# Designing a minibinder for the Stappiaceae cAMP receptor protein

Target, the cAMP receptor protein from Stappiaceae: MTIDAEVQALSRVPLFQGVEPSKLRLLAFISDRMEFQDGEHLCHQGDDGDSAFVVLSGEVAVFVDENEVARVGQYAIIGEIAILCDVPRTATLRSVGTTHILAISKDDFLKLIAEFPKVSLEIMRVLALRLEKTTRELAQARPAST

Starting binder: DDDDAKEIKKIIEKVLNRIMKFLNPDSPSFRPLKFIIDSLKAILILLDILIDDDDDDDDDDDDDDIQKLIIKALLAFVKLYNNFVDFVRANR

Computed backbone of the complex, before any changes:
Amino acid sequence: MTIDAEVQALSRVPLFQGVEPSKLRLLAFISDRMEFQDGEHLCHQGDDGDSAFVVLSGEVAVFVDENEVARVGQYAIIGEIAILCDVPRTATLRSVGTTHILAISKDDFLKLIAEFPKVSLEIMRVLALRLEKTTRELAQARPAST
Amino acid sequence: DDDDAKEIKKIIEKVLNRIMKFLNPDSPSFRPLKFIIDSLKAILILLDILIDDDDDDDDDDDDDDIQKLIIKALLAFVKLYNNFVDFVRANR
Repeated sequence: MTIDAEVQALSRVPLFQGVEPSKLRLLAFISDRMEFQDGEHLCHQGDDGDSAFVVLSGEVAVFVDENEVARVGQYAIIGEIAILCDVPRTATLRSVGTTHILAISKDDFLKLIAEFPKVSLEIMRVLALRLEKTTRELAQARPAST
Repeated sequence: DDDDAKEIKKIIEKVLNRIMKFLNPDSPSFRPLKFIIDSLKAILILLDILIDDDDDDDDDDDDDDIQKLIIKALLAFVKLYNNFVDFVRANR
């Protein structure tokens, strides 16, 4: 994937809507490009987290305690909790099919948050939507007392 | 912006109302759920401050304070989300 294609993909990530194109180009240039085959792991729950991941193409399954709790696709960001909370990875991330990932270092991600308040608001929006989905599913899946 | 914070607030209010329906003093889940509820309420307070700041003639002139508040809200949000995931896992 060319750097221009990576910049184009980053510009479509909602998280980066408030980030000017010159900064996206710099971010793509300094970040690590990774390709994962089906079933390969981006990280394991409990690992030290030093980066967040943007899905450029493909899909990533999210596991907590060996249970799949979510799948995220193109233009999603994942793995951000470990670097934002300064805690070990909270989930195991595994590719589904061939995936292309941009790995953004902790320092570079925190600089984006500090420089672009809209990035922080978008992260909060993403997390709020995840909370809403999970609480809705809990309400619908509430077990019968039997 | 202000519209973003209002949207996030509406979603969190919906989450809070939904979780409060599960609150049961006789359940072993009561204390973890109460903590999550109190955290959601704290986040709503932070969001209200952010929303009220958009129309302010504040003489402080320090955009750094607003940006620090946004980051504080983000960190509280991420901590809440992590605690909520732990709660769901433990009460599966």

All structures and binding outcomes here are computed predictions, not laboratory measurements.

## Round 1: D1T + I12V + I71R

In the binder, D1 grazes target L121, I12 packs on target A128, and I71 brushes target I113 and A114. Do these substitutions make it less sticky?

No, predicted binding is about equal. T1 settles against L121, while V12 and R71 make only faint contact. The starting design remains the incumbent, the design to beat, and only improvements are carried forward.

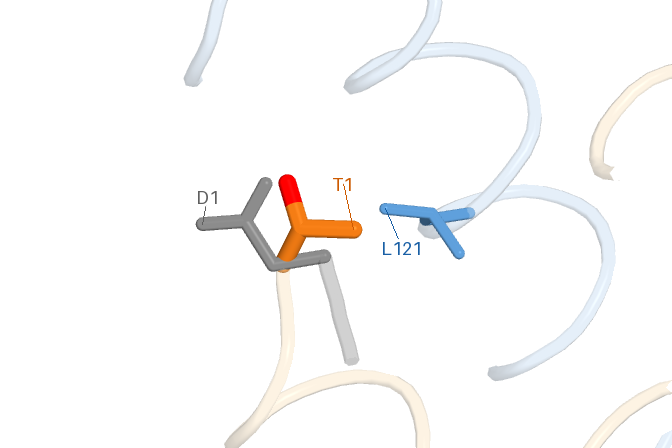
D1T beside target L121, with the old side chain gray, the new one orange and target residues blue. Only one of the repeated predictions is pictured each time, with dashes for its possible hydrogen bonds; the text counts only contacts that most of the models share.

## Round 2: L75R + K79R + Y81N

On the binder's third helix, L75 and K79 skim target L84 and C85 respectively, while Y81 packs on target I81, L127, R130 and L131. How should this variant rank?

Far below the incumbent in predicted binding. The pose shifts, N81 hardly reaches the target, and the binder's D4 and R18 lose their salt bridges. Losing the broad tyrosine ring is a plausible cause, though the arginines may contribute.

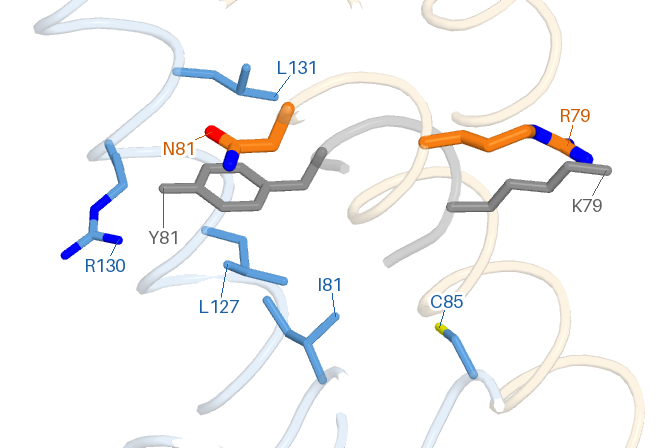
Y81N and K79R with target I81, C85, L127, R130 and L131.

## Round 3: I12Y

I12, on the binder's first helix, rests on target A128. With tyrosine there, how would affinity compare?

Predicted affinity is much lower. Y12 touches A128 and also target L131, but the binder's D4 and A73 lose contacts. The ring probably needs more room than this spot offers.

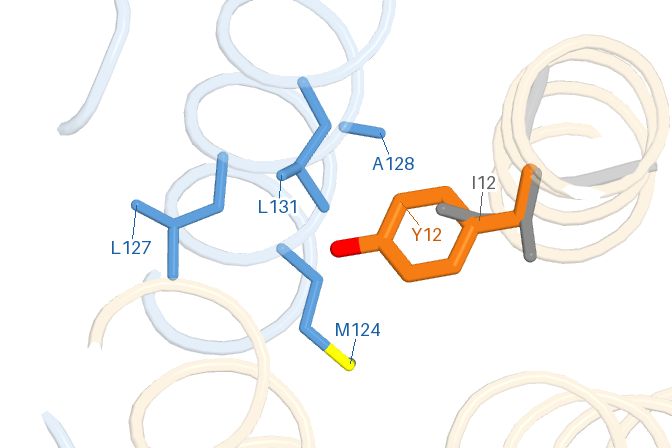
I12Y with target M124, L127, A128 and L131.

## Round 4: R18M + V78W + R92L

Binder R18 forms a salt bridge and a backbone hydrogen bond with target E132. V78 nestles among target I81, L84, C85 and L127, and R92 has no lasting contact. Does binding drop?

Yes, sharply in the prediction, and no reliable pose emerges. Methionine cannot form the salt bridge, and tryptophan may overfill the valine's site, but the effects cannot be separated.

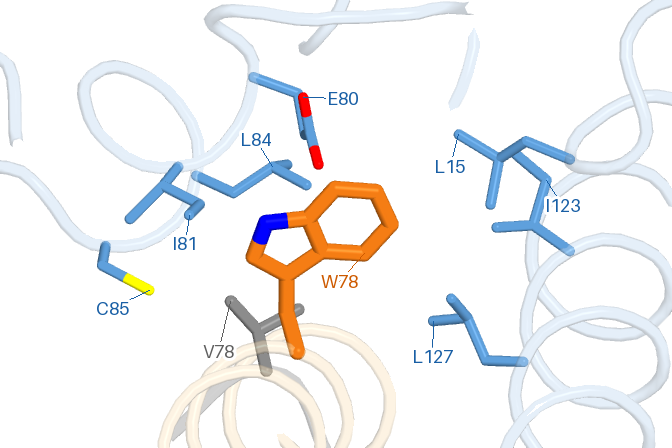
V78W among target I81, L84, C85 and L127.

## Round 5: F22M

Binder F22 lies against target L138 and A139. Does methionine improve binding?

No, it is predicted to be roughly neutral. M22 keeps only the L138 contact, which suggests that the ring is dispensable.

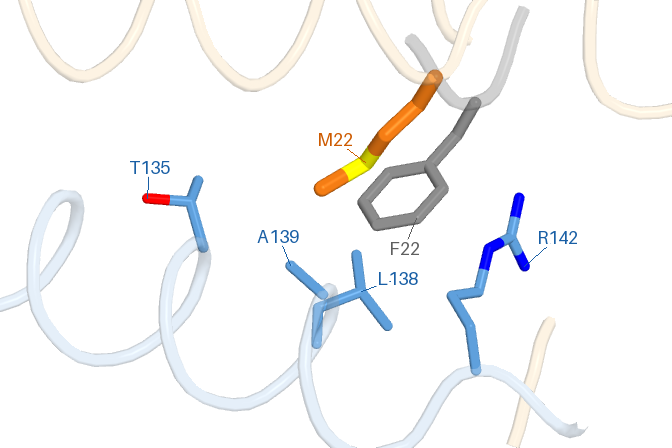
F22M near target T135, L138, A139 and R142.

## Round 6: E7D + L74A + F84V

Binder E7 pairs with target R125, L74 packs on target I113, S120, I123 and M124, and F84 covers target L131, T134 and T135. Does the binder become less sticky?

Yes, predicted binding weakens. D7 keeps the salt bridge, but A74 reaches only S120 and M124, and V84 only L131. Thinner hydrophobic packing probably outweighs the new contacts that appear with target T134 and R142.

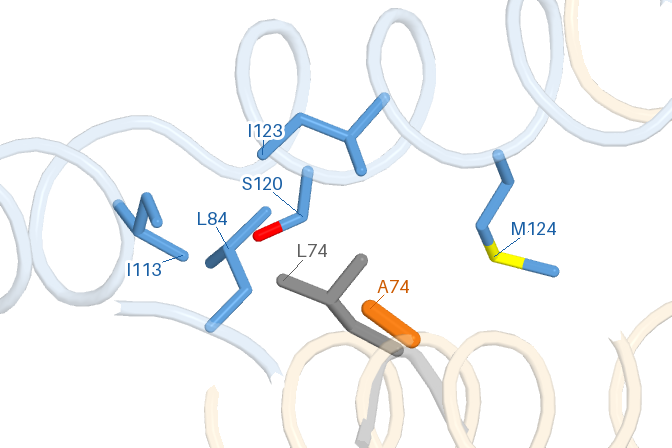
L74A with target L84, I113, S120, I123 and M124.

## Round 7: I71Q

Binder I71 only brushes target I113 and A114. Where does the glutamine variant rank?

Level with the incumbent in predicted binding. Q71 hydrogen bonds to target S120 and the I113 backbone. These bonds may merely repay the cost of shedding water.

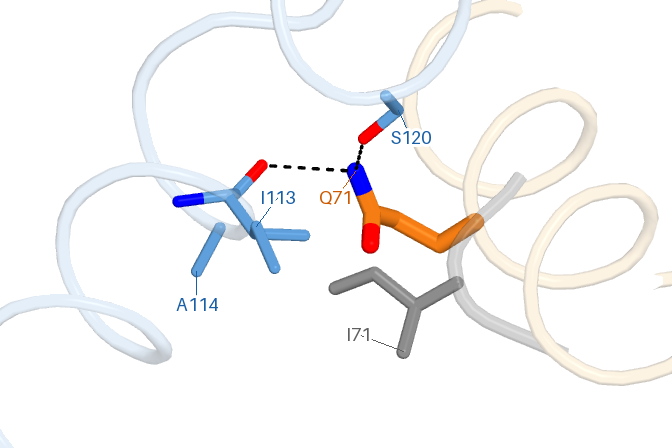
I71Q with target I113, A114 and S120.

## Round 8: D4L

Binder D4 forms a salt bridge with target K118 and touches L121. Imagine leucine in its place: how would affinity compare?

Predicted affinity is roughly unchanged. L4 packs on target L121, E122 and R125, apparently making up for the lost charge pair.

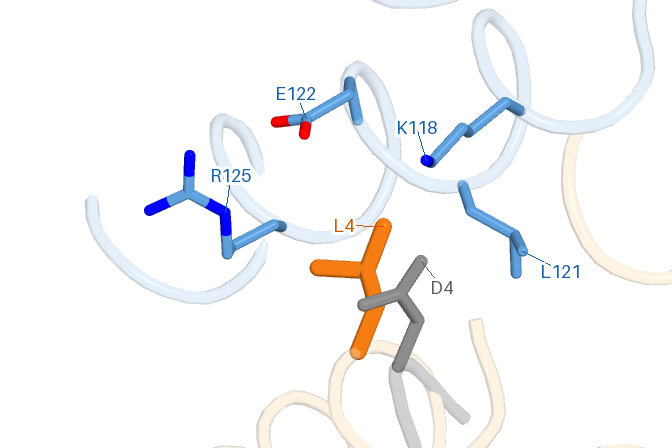
D4L with target K118, L121, E122 and R125.

## Round 9: F77Y + K79Y + V88Q

Binder F77 packs on target M124, L127 and A128. K79 grazes target C85, and V88 grazes target T134 and L138. Does binding fall?

Yes, predicted binding falls steeply, with no dependable pose. A tyrosine hydroxyl may fit poorly in the nonpolar site around position 77, though either companion substitution could be responsible.

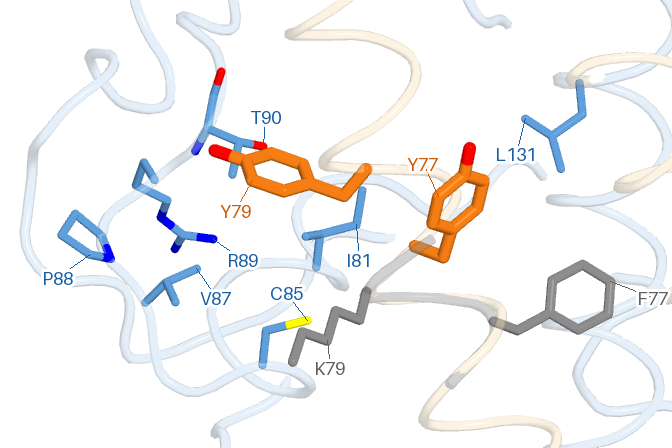
F77Y and K79Y, overlaid on the incumbent's pose, with target I81, C85, V87, T90 and L131.

## Round 10: F84N

Binder F84 spans target L131, T134 and T135. Does asparagine improve binding?

No, predicted binding is far worse. The binder adopts a different pose, where N84 just grazes target R142. A large hydrophobic side chain seems to anchor this end of the helix, consistent with round 6.

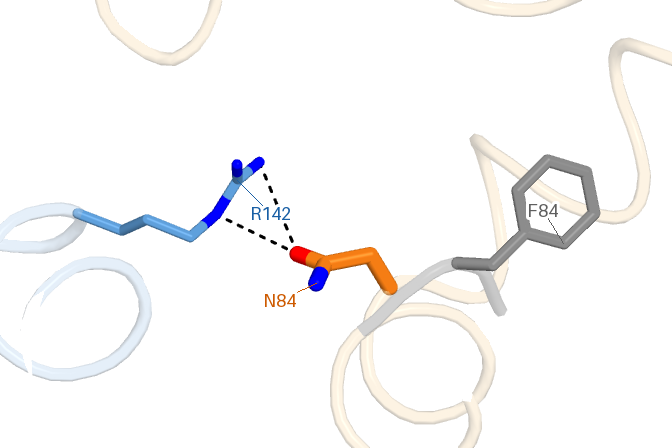
F84N and target R142, with the two binders superimposed.

## Round 11: R18Q + I70L + L74I

Binder R18 pairs with target E132, I70 skims target P117, S120 and M124, and L74 sits against target I113, S120, I123 and M124. Is this variant less sticky?

Yes, much less by prediction, and its pose is uncertain. Glutamine lacks arginine's charge, and isoleucine branches closer to the backbone than leucine, so even the mild-looking L74I is a suspect.

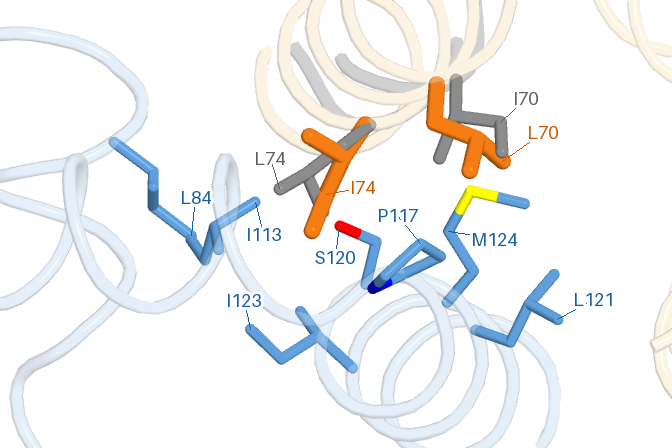
L74I and I70L with target I113, P117, S120, L121, I123 and M124.

## Round 12: N82K

N82, on the binder's third helix, packs on target I81. How does the lysine variant rank?

Above the incumbent in predicted binding, so N82K is carried forward. K82 packs on target C85 and V87. No salt bridge appears, so the gain probably comes from lysine's long hydrocarbon stem reaching this nonpolar patch.

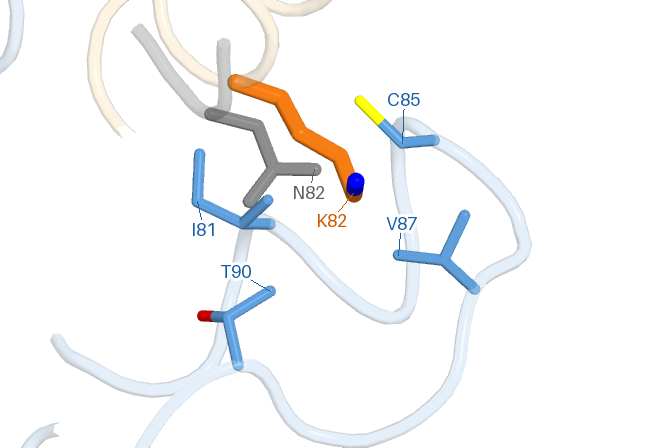
N82K with target I81, C85, V87 and T90.

## Round 13: F22M + N24D + F77L

Binder F22 contacts target L138 and A139, N24 has no stable contact, and F77 lies on target M124, L127 and A128. How would this variant's affinity compare?

Predicted affinity is higher, and all three substitutions join N82K in the new incumbent. M22 grazes L138, D24 stays clear of the target, and L77 keeps M124 and L127, while binder I70 now packs on target L121. Leucine may let the helix seat better, but neither F77L nor N24D is tested alone.

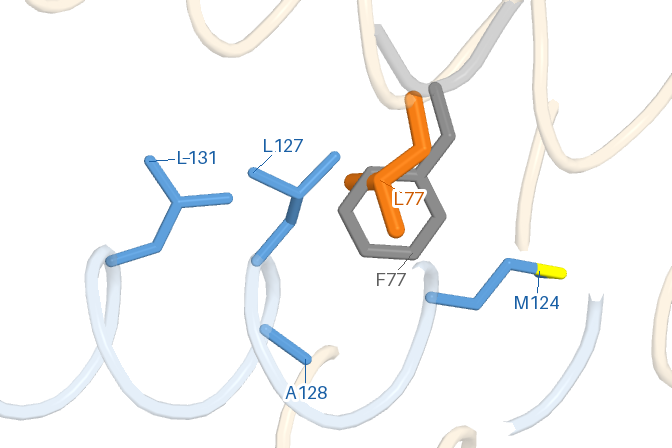
F77L with target M124, L127, A128 and L131.

## Round 14: D4L + V15T + I49K

Binder D4 pairs with target K118, V15 packs on target L131 and E132, and I49, on the second helix, makes no regular target contact. Does binding drop?

Yes, predicted binding drops. L4 again swaps the salt bridge for packing, T15 touches target L131 and T135, and binder R18 loses its hydrogen bond to the E132 backbone. D4L was neutral earlier, so V15T or I49K seems the likelier cause.

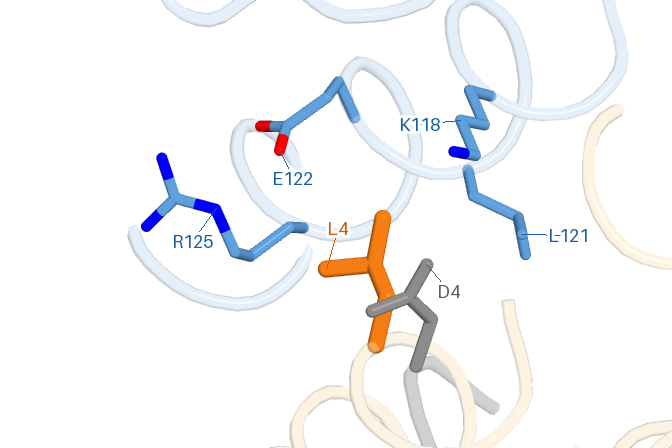
D4L with target K118, L121, E122 and R125.

## Round 15: R18D

Binder R18 bonds to target E132 and packs on T135 and R136, despite sharing the latter's positive charge. Does aspartate improve binding?

No, predicted binding is far worse. The pose shifts, and D18 only grazes T135. Aspartate is probably too short to keep these contacts and may repel E132. Losing the arginine could likewise explain rounds 4 and 11.

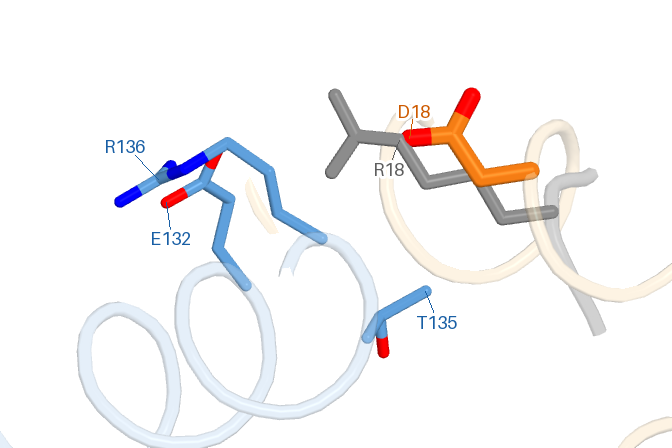
R18D with target E132, T135 and R136.

## Round 16: V15T + D54M + R92Q

Binder V15 packs on target L131 and E132, loop residue D54 has no persistent contact, and R92 brushes target V64 and N67. Does the binder become less sticky?

No, predicted binding is about the same, and the incumbent stays. M54 grazes target L121 and Q92 loses contact. T15 repeats its round 14 contacts, and R18 again loses the backbone hydrogen bond. This hints that I49K caused that round's decline, perhaps by disturbing the binder's fold, though target contacts do not explain it.

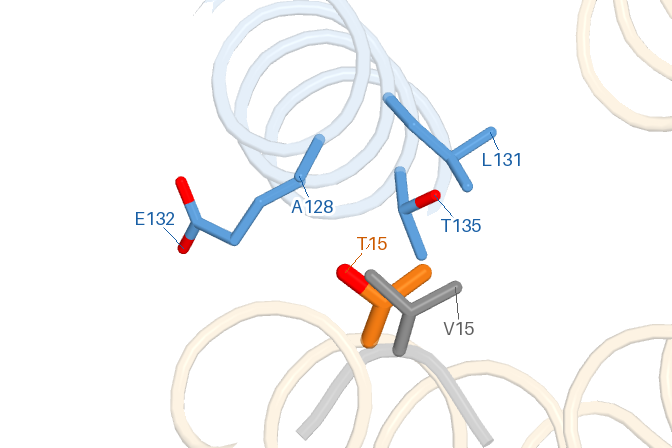
V15T with target A128, L131, E132 and T135.

## What this target wants

The best design comes from round 13 and carries F22M + N24D + F77L + N82K. It is predicted to bind far better than the start, with a confidently modelled interface.

Final binder: DDDDAKEIKKIIEKVLNRIMKMLDPDSPSFRPLKFIIDSLKAILILLDILIDDDDDDDDDDDDDDIQKLIIKALLALVKLYKNFVDFVRANR

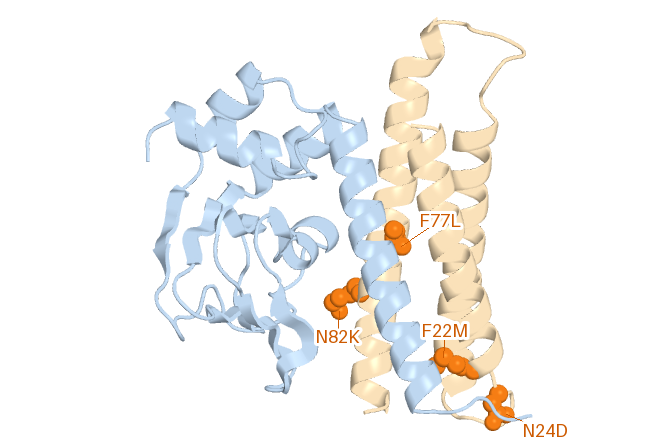
The final complex, with the target pale blue, the binder pale orange and side chains that differ from the start as orange spheres.

The predictions favor two binder helices laid along the target's surface from S120 to L138. On the first, I8, I11, I12 and V15 supply compact nonpolar packing, and R18 supplies a long, positive side chain for target E132. The binder's D4, E7 and R89 pair with target K118, R125 and D65, although D4 is replaceable.

On the third helix, the predictions favor aliphatic L74, L77 and V78 against target L84, M124 and L127, aromatic Y81 and F84 around target L131, and K82 reaching target C85 and V87. Binder positions 4, 22 and 71 appear tolerant, and extra contacts there bring no predicted gain by themselves.

The clearest things to avoid are a bulky ring at binder position 12, an acid at 18 and a small polar residue at 84. Reshaping L74, enlarging V78, shrinking Y81, adding a hydroxyl at 77 and charging I49 also look risky, but that evidence comes only from combined substitutions.